# Redesigning a minibinder against a phage tail-completion protein

The target was a tail-completion protein from an unclassified Caudoviricetes phage, possibly a single domain of it: MIDFEKVMIALNVKGNEIAAGLGVDVCFEGITLDGEIYEPAPQTNYIDLVLMNNDVVRRGLANGEAEVMRGAIYQATVHTGKDGKANPSMEALRLANGVRGGFGQGLKLIAGGQACTITNTDRPVSVPNPTHKAYAVSIYFDCIA

The starting binder had 66 residues: SKRIVLLSLDVEKDKDGNDVLRANYRATDEDGNTSRGTAELIVPADPDNPLSPLQKMAAIHKFIAQ

This is the structural model for those sequences.
Amino acid sequence: MIDFEKVMIALNVKGNEIAAGLGVDVCFEGITLDGEIYEPAPQTNYIDLVLMNNDVVRRGLANGEAEVMRGAIYQATVHTGKDGKANPSMEALRLANGVRGGFGQGLKLIAGGQACTITNTDRPVSVPNPTHKAYAVSIYFDCIA
Amino acid sequence: SKRIVLLSLDVEKDKDGNDVLRANYRATDEDGNTSRGTAELIVPADPDNPLSPLQKMAAIHKFIAQ
Repeated sequence: MIDFEKVMIALNVKGNEIAAGLGVDVCFEGITLDGEIYEPAPQTNYIDLVLMNNDVVRRGLANGEAEVMRGAIYQATVHTGKDGKANPSMEALRLANGVRGGFGQGLKLIAGGQACTITNTDRPVSVPNPTHKAYAVSIYFDCIA
Repeated sequence: SKRIVLLSLDVEKDKDGNDVLRANYRATDEDGNTSRGTAELIVPADPDNPLSPLQKMAAIHKFIAQ
């Protein structure tokens, strides 16, 4: 049986590591690691990380004994502050490429014996935001329990 | 003042139902020197106030950073 808590941990640990390597703030569905609502300053770059809850997740058996989840989505939305910047879109795309590079195809992430494998990432998609230039990166993964 | 980045986090239950958190981490000091370490933190079971996945990450991160 797939352990969704361990799935979330595996992805969040990696996403946090990538954000730290990119030198930007991170939040998890708008919540900081300290458990507070994240309120970015207008010039602060950050990544918001979300394990998507969608019906495209397929549950089945592999080799007749394993539960399988395919085509699940983890989403990283990178944000670059617009204020005082000549080209916030280029900066945001650089962050999005950093996320895509960090969640490389075939990357295996493990928490407590629960494995997740990154299958691909989509091209970054622009997201409207009044203070930040934002791009969403959908990260597809599979799990086998 | 050092920065801690978790590289992995495993969560298991012991026989008493406590969470046993085990992490590999990288520490970076103010001079940019890096090192790796491991940590274990046992979180007593509290069925009235269970920790979320994010709270478990935060607990062991704080433990390492102190």

The site lay along a target helix bearing E5, M8, I9, N12, V13 and E17, together with the target's F28 and its loop residues I31, L33 and G112. The binder met this surface with its first two strands and its helix.

Every structure here, and every verdict on binding, came from computation rather than measurement. In each round a script changed the working design, meaning the best binder so far.

## N to H at position 49

We began with N to H at position 49, a binder loop residue with no steady hold on the target. The variant was predicted to be a weaker binder than the working design and was set aside. It had no reliable pose, and the contacts offered no explanation.

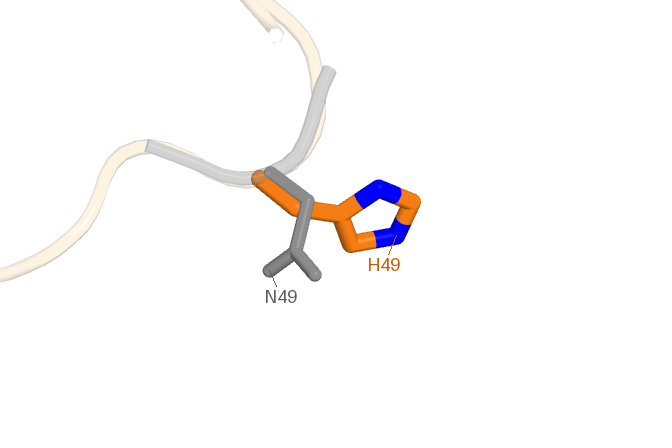
N to H at position 49, overlaid on the earlier pose, with the old side chain gray, the new one orange, and no target residues (blue in these close-ups) near enough to draw. Here and below, any dashes link polar atoms that lie close in one sampled model; a bond that most other predictions lack is treated as absent in the text.

## R to Q at position 26, L to I at position 54

On the binder's second strand, R26 formed a salt bridge with target E17, while L54 in its helix rested against target F28, I31 and L33. With glutamine and isoleucine in their places, predicted engagement waned, and the pair was dropped. The pose became uncertain. Glutamine lacks the charge for a salt bridge, and isoleucine branches closer to the backbone than leucine, so either could have been responsible.

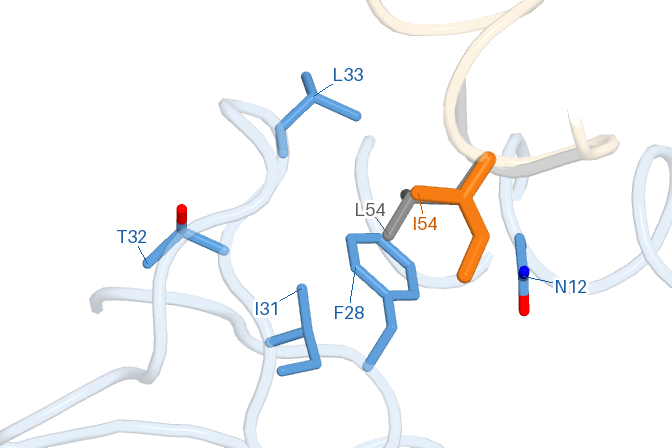
L to I at position 54, overlaid on the earlier pose beside target N12, F28, I31, T32 and L33.

## P to A at position 53, H to Q at position 61

Both changes fell in the binder's helix, where P53 lay against target E5, M8 and I9, and H61 against target L33. Computed binding was judged far better, and this became the working design.

A53 kept target M8 and I9 but lost E5, and Q61 only brushed target N16 and L33. So the gain came with less packing. Alanine suits helices and glutamine is a flexible polar residue, but this round could not separate their effects.

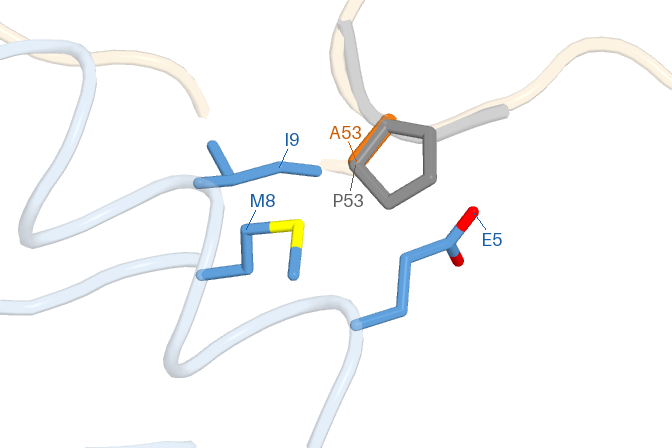
P to A at position 53, with target E5, M8 and I9.

## E to P at position 30, R to E at position 36

Neither the binder's loop residue E30 nor R36 on its third strand touched the target consistently. The binder bearing proline and glutamate there was predicted to engage more tightly, and both were carried forward. The new residues made no lasting contact either. A stiffer loop or a shifted charge balance might have helped indirectly.

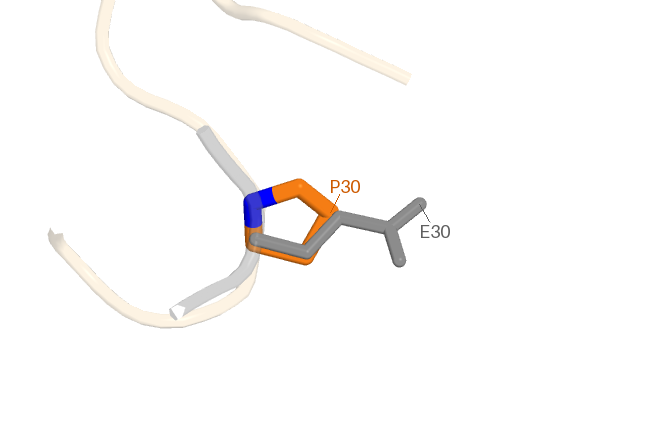
E to P at position 30, with no target residue close enough to draw.

## R to H at position 3, L to I at position 6

On the binder's first strand, R3 had no regular target partner, and L6 just grazed target V13 and E17. After the changes to histidine and isoleucine, predicted affinity turned out much lower, so neither was kept. H3 skimmed target A20, and I6 packed against target V13. Closer contact evidently did not guarantee a better result, and the cause remained unclear.

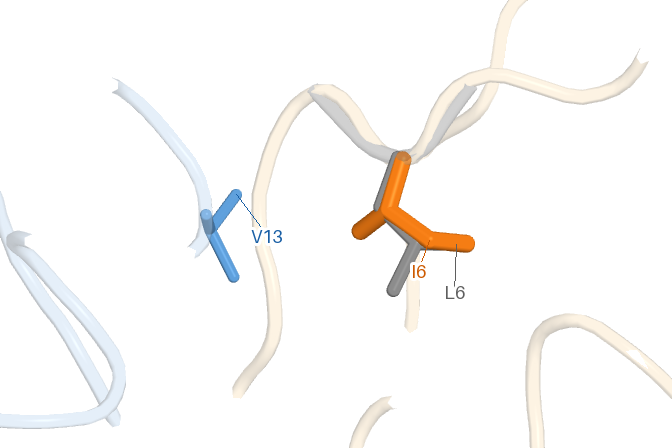
L to I at position 6, with target V13.

## A to P at position 53

This round restored proline alone, where the binder's A53 touched target M8 and I9. The variant was about equal to the working design in predicted binding, and alanine stayed. Proline regained the contact with target E5 to no clear benefit. That suggested the earlier gain owed more to glutamine at position 61.

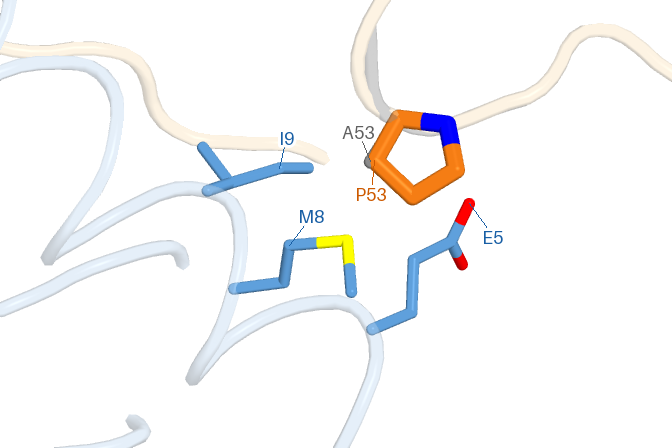
A to P at position 53, with target E5, M8 and I9.

## L to Y at position 9, D to F at position 10

The binder's L9 packed against target I9, and its strand neighbor D10 lay against target G112, hydrogen-bonding to that residue's backbone. With tyrosine and phenylalanine there, modelled engagement fell sharply, and we kept the working design. No dependable pose emerged. Phenylalanine's side chain cannot form such a hydrogen bond, and the added rings may also have crowded the strand.

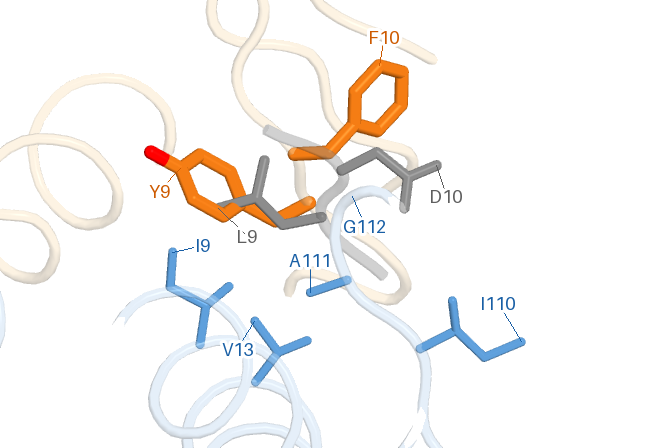
L to Y at position 9 and D to F at position 10, with target I9, V13, I110, A111 and G112.

## L to P at position 6, L to M at position 54

Here proline replaced the binder's L6, lightly touching target V13 and E17, and methionine replaced L54, seated on target F28, I31 and L33. Computed binding was judged far worse, and both were discarded. The complex could not be modelled with confidence. Proline removes a backbone hydrogen-bond donor and may have disrupted the strand, though methionine could have contributed.

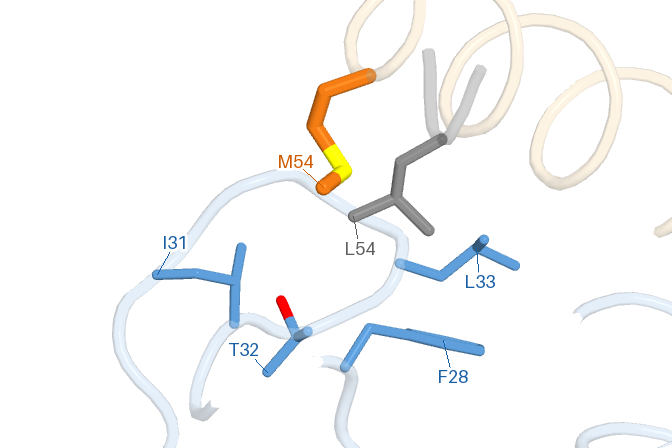
L to M at position 54, overlaid on the earlier pose beside target F28, I31, T32 and L33.

## L to A at position 54, Q to H at position 61

Alanine now replaced the binder's L54 against target F28, I31 and L33, and histidine replaced Q61 at the edge of target N16 and L33. This binder was expected to engage far less tightly and went no further. Its placement was uncertain. Alanine probably left the hydrophobic patch poorly covered, but the returning histidine may have shared the blame.

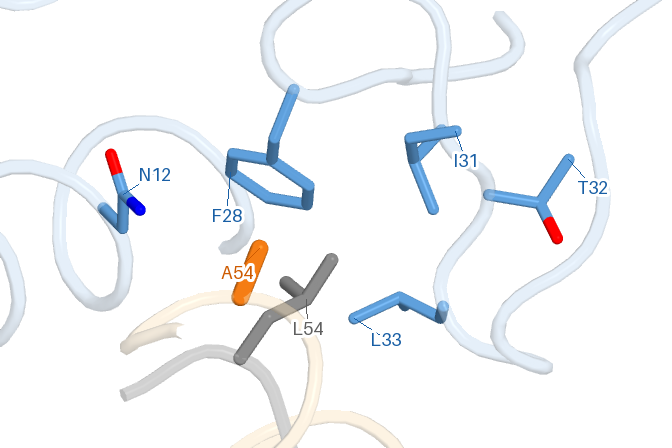
L to A at position 54, with target N12, F28, I31, T32 and L33.

## L to F at position 6

Next came L to F at position 6 alone, where the binder's leucine had only glancing contact with target V13 and E17. Predicted affinity turned out much lower, and leucine remained. No trustworthy pose was found. So large an effect from so light a contact suggested that leucine's shape might help support the binder's strand.

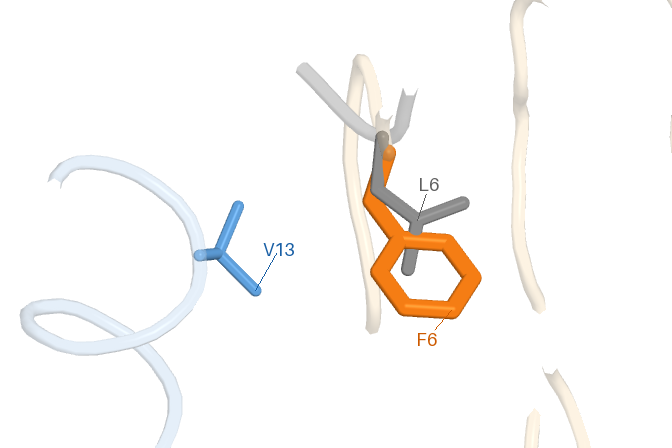
L to F at position 6, with target V13.

## A to P at position 53, Q to H at position 61

The binder's A53 sat on target M8 and I9, and Q61 brushed target N16 and L33. With both starting residues restored, the variant was predicted to be a weaker binder and was not adopted.

P53 again reached target E5, and H61 packed on target L33. Since proline alone had made little difference, histidine was the likely liability, despite its closer packing.

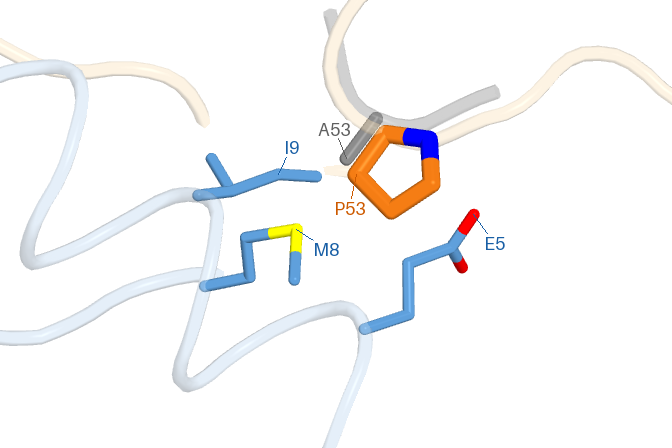
A to P at position 53, with target E5, M8 and I9.

## S to N at position 8, Q to M at position 61

S8, on the binder's first strand, grazed target V13, as Q61 did target N16 and L33. With asparagine and methionine substituted, predicted engagement persisted essentially unchanged, and the working design stood.

N8 still only grazed target V13, while M61 settled against target L33. Unless the two changes offset each other, position 61 seemed to accept a flexible, unbranched side chain whether polar or not.

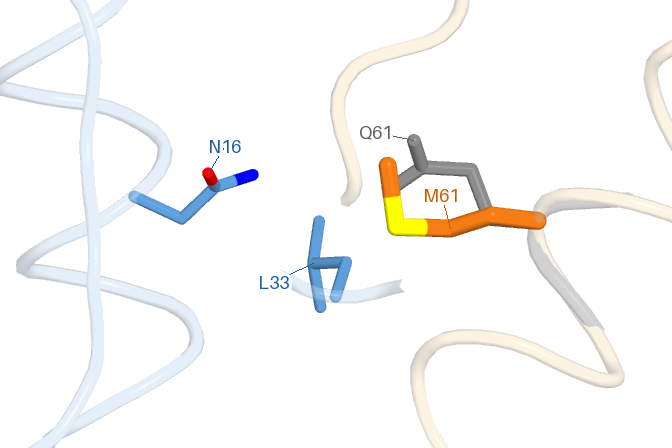
Q to M at position 61, with target N16 and L33.

## L to K at position 6, R to H at position 26

Lysine replaced the binder's L6, marginally touching target V13 and E17, and histidine replaced R26, the salt-bridge partner of target E17. Computed binding was judged far worse, and neither change survived. The pose was unresolved. Histidine is shorter than arginine and mostly uncharged, so it probably could not sustain the bridge, but losing L6 might have been enough by itself.

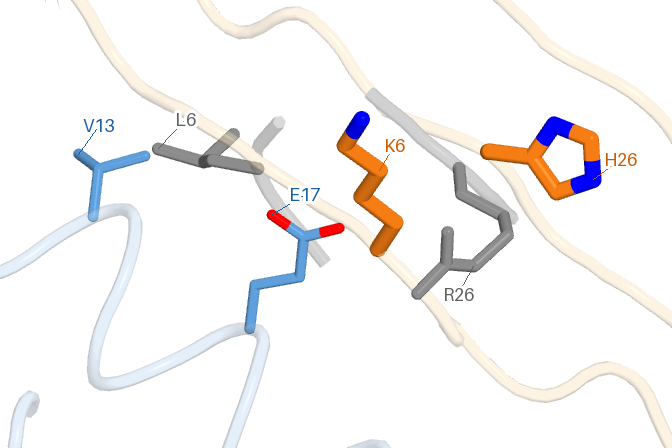
L to K at position 6 and R to H at position 26, overlaid on the earlier pose beside target V13 and E17.

## S to Q at position 8

The binder's S8, in faint contact with target V13, now became glutamine. This binder was predicted to engage more tightly and took over as the working design.

Q8 lightly touched target I110 as well as V13, while the binder's L54 lost its packing on target L33. Glutamine's extra length may have let it span a gap that serine and asparagine could not, although these contacts were slight.

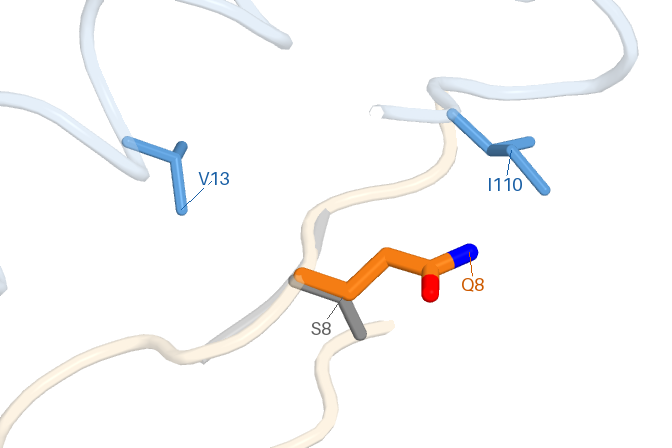
S to Q at position 8, with target V13 and I110.

## L to R at position 9

Arginine was tried alone in place of the binder's L9, which rested on target I9. Predicted affinity turned out much lower, and the change was rejected. There was no convincing pose to inspect. A long charged side chain was probably a poor partner for isoleucine, and together with the tyrosine round this pointed to a need for something compact and nonpolar.

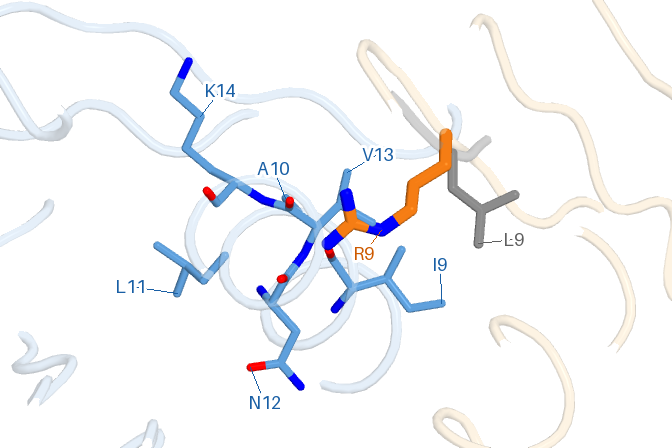
L to R at position 9, overlaid on the earlier pose beside target I9, A10, L11, N12, V13 and K14.

## R to F at position 3, M to L at position 57

The binder's R3 had no stable target contact, whereas M57 in its helix lay against target N12, V13 and L33. The variant with phenylalanine and leucine was predicted to be a much weaker binder and was left behind. Its position on the target was unclear. Leucine may have lacked methionine's reach, or removing the arginine may have unsettled the binder.

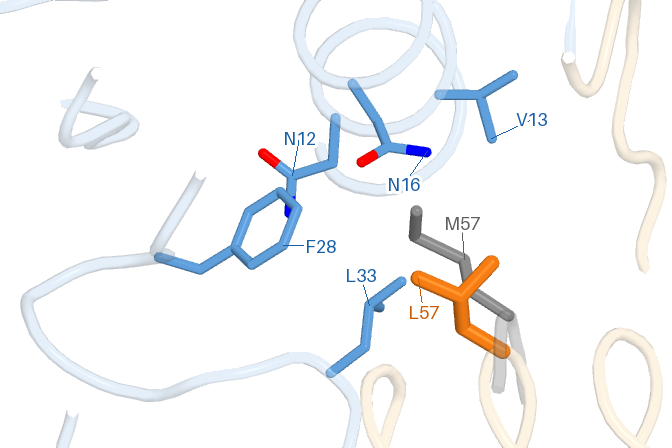
M to L at position 57, overlaid on the earlier pose beside target N12, V13, N16, F28 and L33.

## V to P at position 11, M to F at position 57

V11, on the binder's first strand, touched target I9, and M57 touched target N12, V13 and L33. With proline and phenylalanine there, modelled engagement intensified, and both joined the working design.

P11 packed against target K6, I9 and A111. F57 kept methionine's partners and added target N16 and F28. Elsewhere, the binder's A53 gained target E5, and L54 recovered target L33. The aromatic ring plausibly filled the space between the target's helix and F28, while proline broadened the strand's contact, but neither was tested alone.

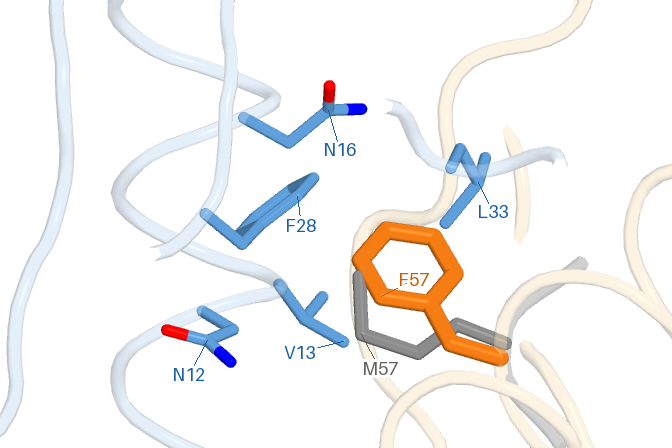
M to F at position 57, with target N12, V13, N16, F28 and L33.

## L to N at position 6

Asparagine replaced the binder's L6, on the fringe of target V13 and E17. Computed binding was judged far worse, so leucine was retained. No pose could be trusted. Nonpolar, aromatic, charged and polar replacements had all fared badly here, some in pairs, suggesting a need for leucine's particular shape that its target contacts did not explain.

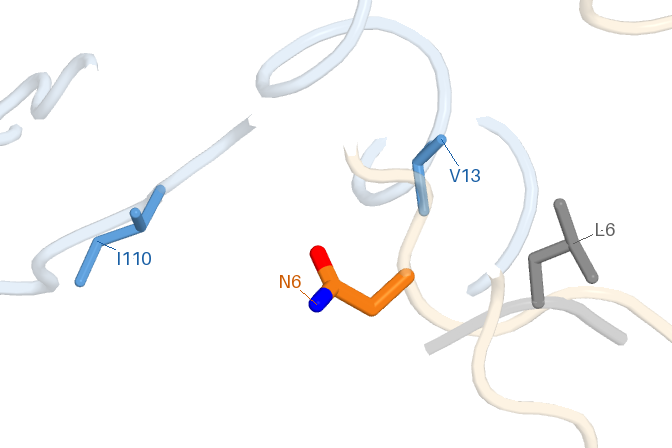
L to N at position 6, overlaid on the earlier pose beside target V13 and I110.

## Q to S at position 8

Serine returned in place of the binder's Q8, which brushed target V13 and I110. This binder was predicted to engage far less tightly, and glutamine stayed. The model no longer placed it confidently, even though earlier designs had tolerated serine. The interface may have come to depend more on glutamine's reach after the changes at positions 11 and 57.

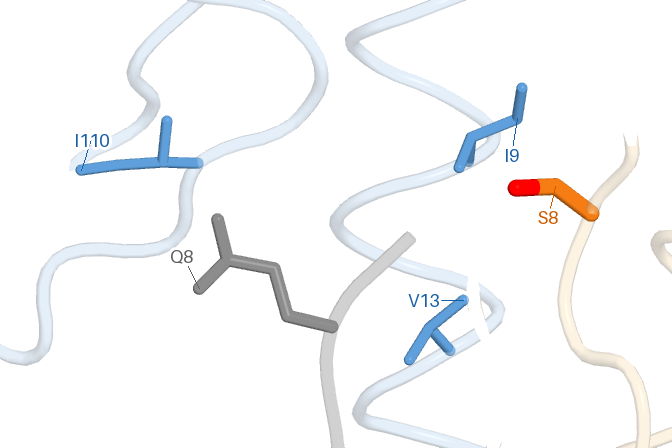
Q to S at position 8, overlaid on the earlier pose beside target I9, V13 and I110.

## The resulting design

The best design overall carried Q8, P11, P30, E36, A53, F57 and Q61 in place of the starting residues: SKRIVLLQLDPEKDKDGNDVLRANYRATDPDGNTSEGTAELIVPADPDNPLSALQKFAAIQKFIAQ

It was predicted to bind far better than the starting binder, with a confidently modelled interface.

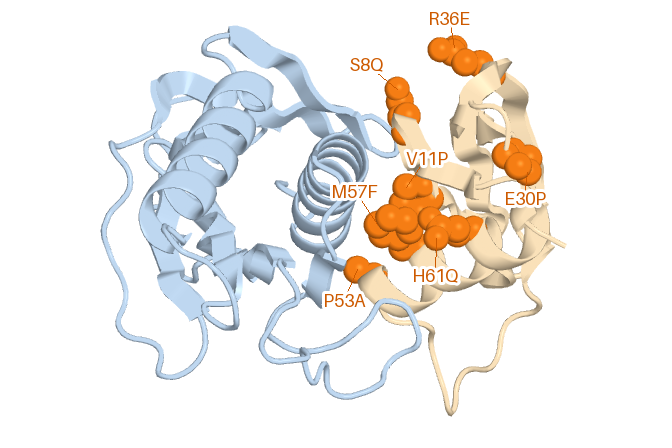
The final complex, with the target pale blue, the binder pale orange, and side chains that differ from the start as orange spheres.

## What this target wants

The predictions favored a hydrophobic center on the binder's helix. That meant leucine at 54 against target F28 and L33, phenylalanine at 57 reaching from those residues to target N12, V13 and N16, and A58 against target L33. Alanine or proline served at 53, beside target M8 and I9. Along the binder's first strand, they favored leucine at 9 and proline at 11 against target I9, with glutamine at 8 extending toward target I110. The binder's V5 and L7, never varied, packed on target E17.

Around this center, the favored design matched the target's acidic residues with positive charges: binder R26 with target E17, K56 with E5, and K62 with D34. The binder's D10 hydrogen-bonded to the backbone of target G112. Away from the interface, P30 and E36 were favored as a pair.

The predictions argued against replacing the binder's L6, placing arginine at 9, or restoring serine at 8 or histidine at 61. Changes to the binder's R3, D10, R26 and L54 also fared poorly, though only ever alongside another change, so those warnings were less certain.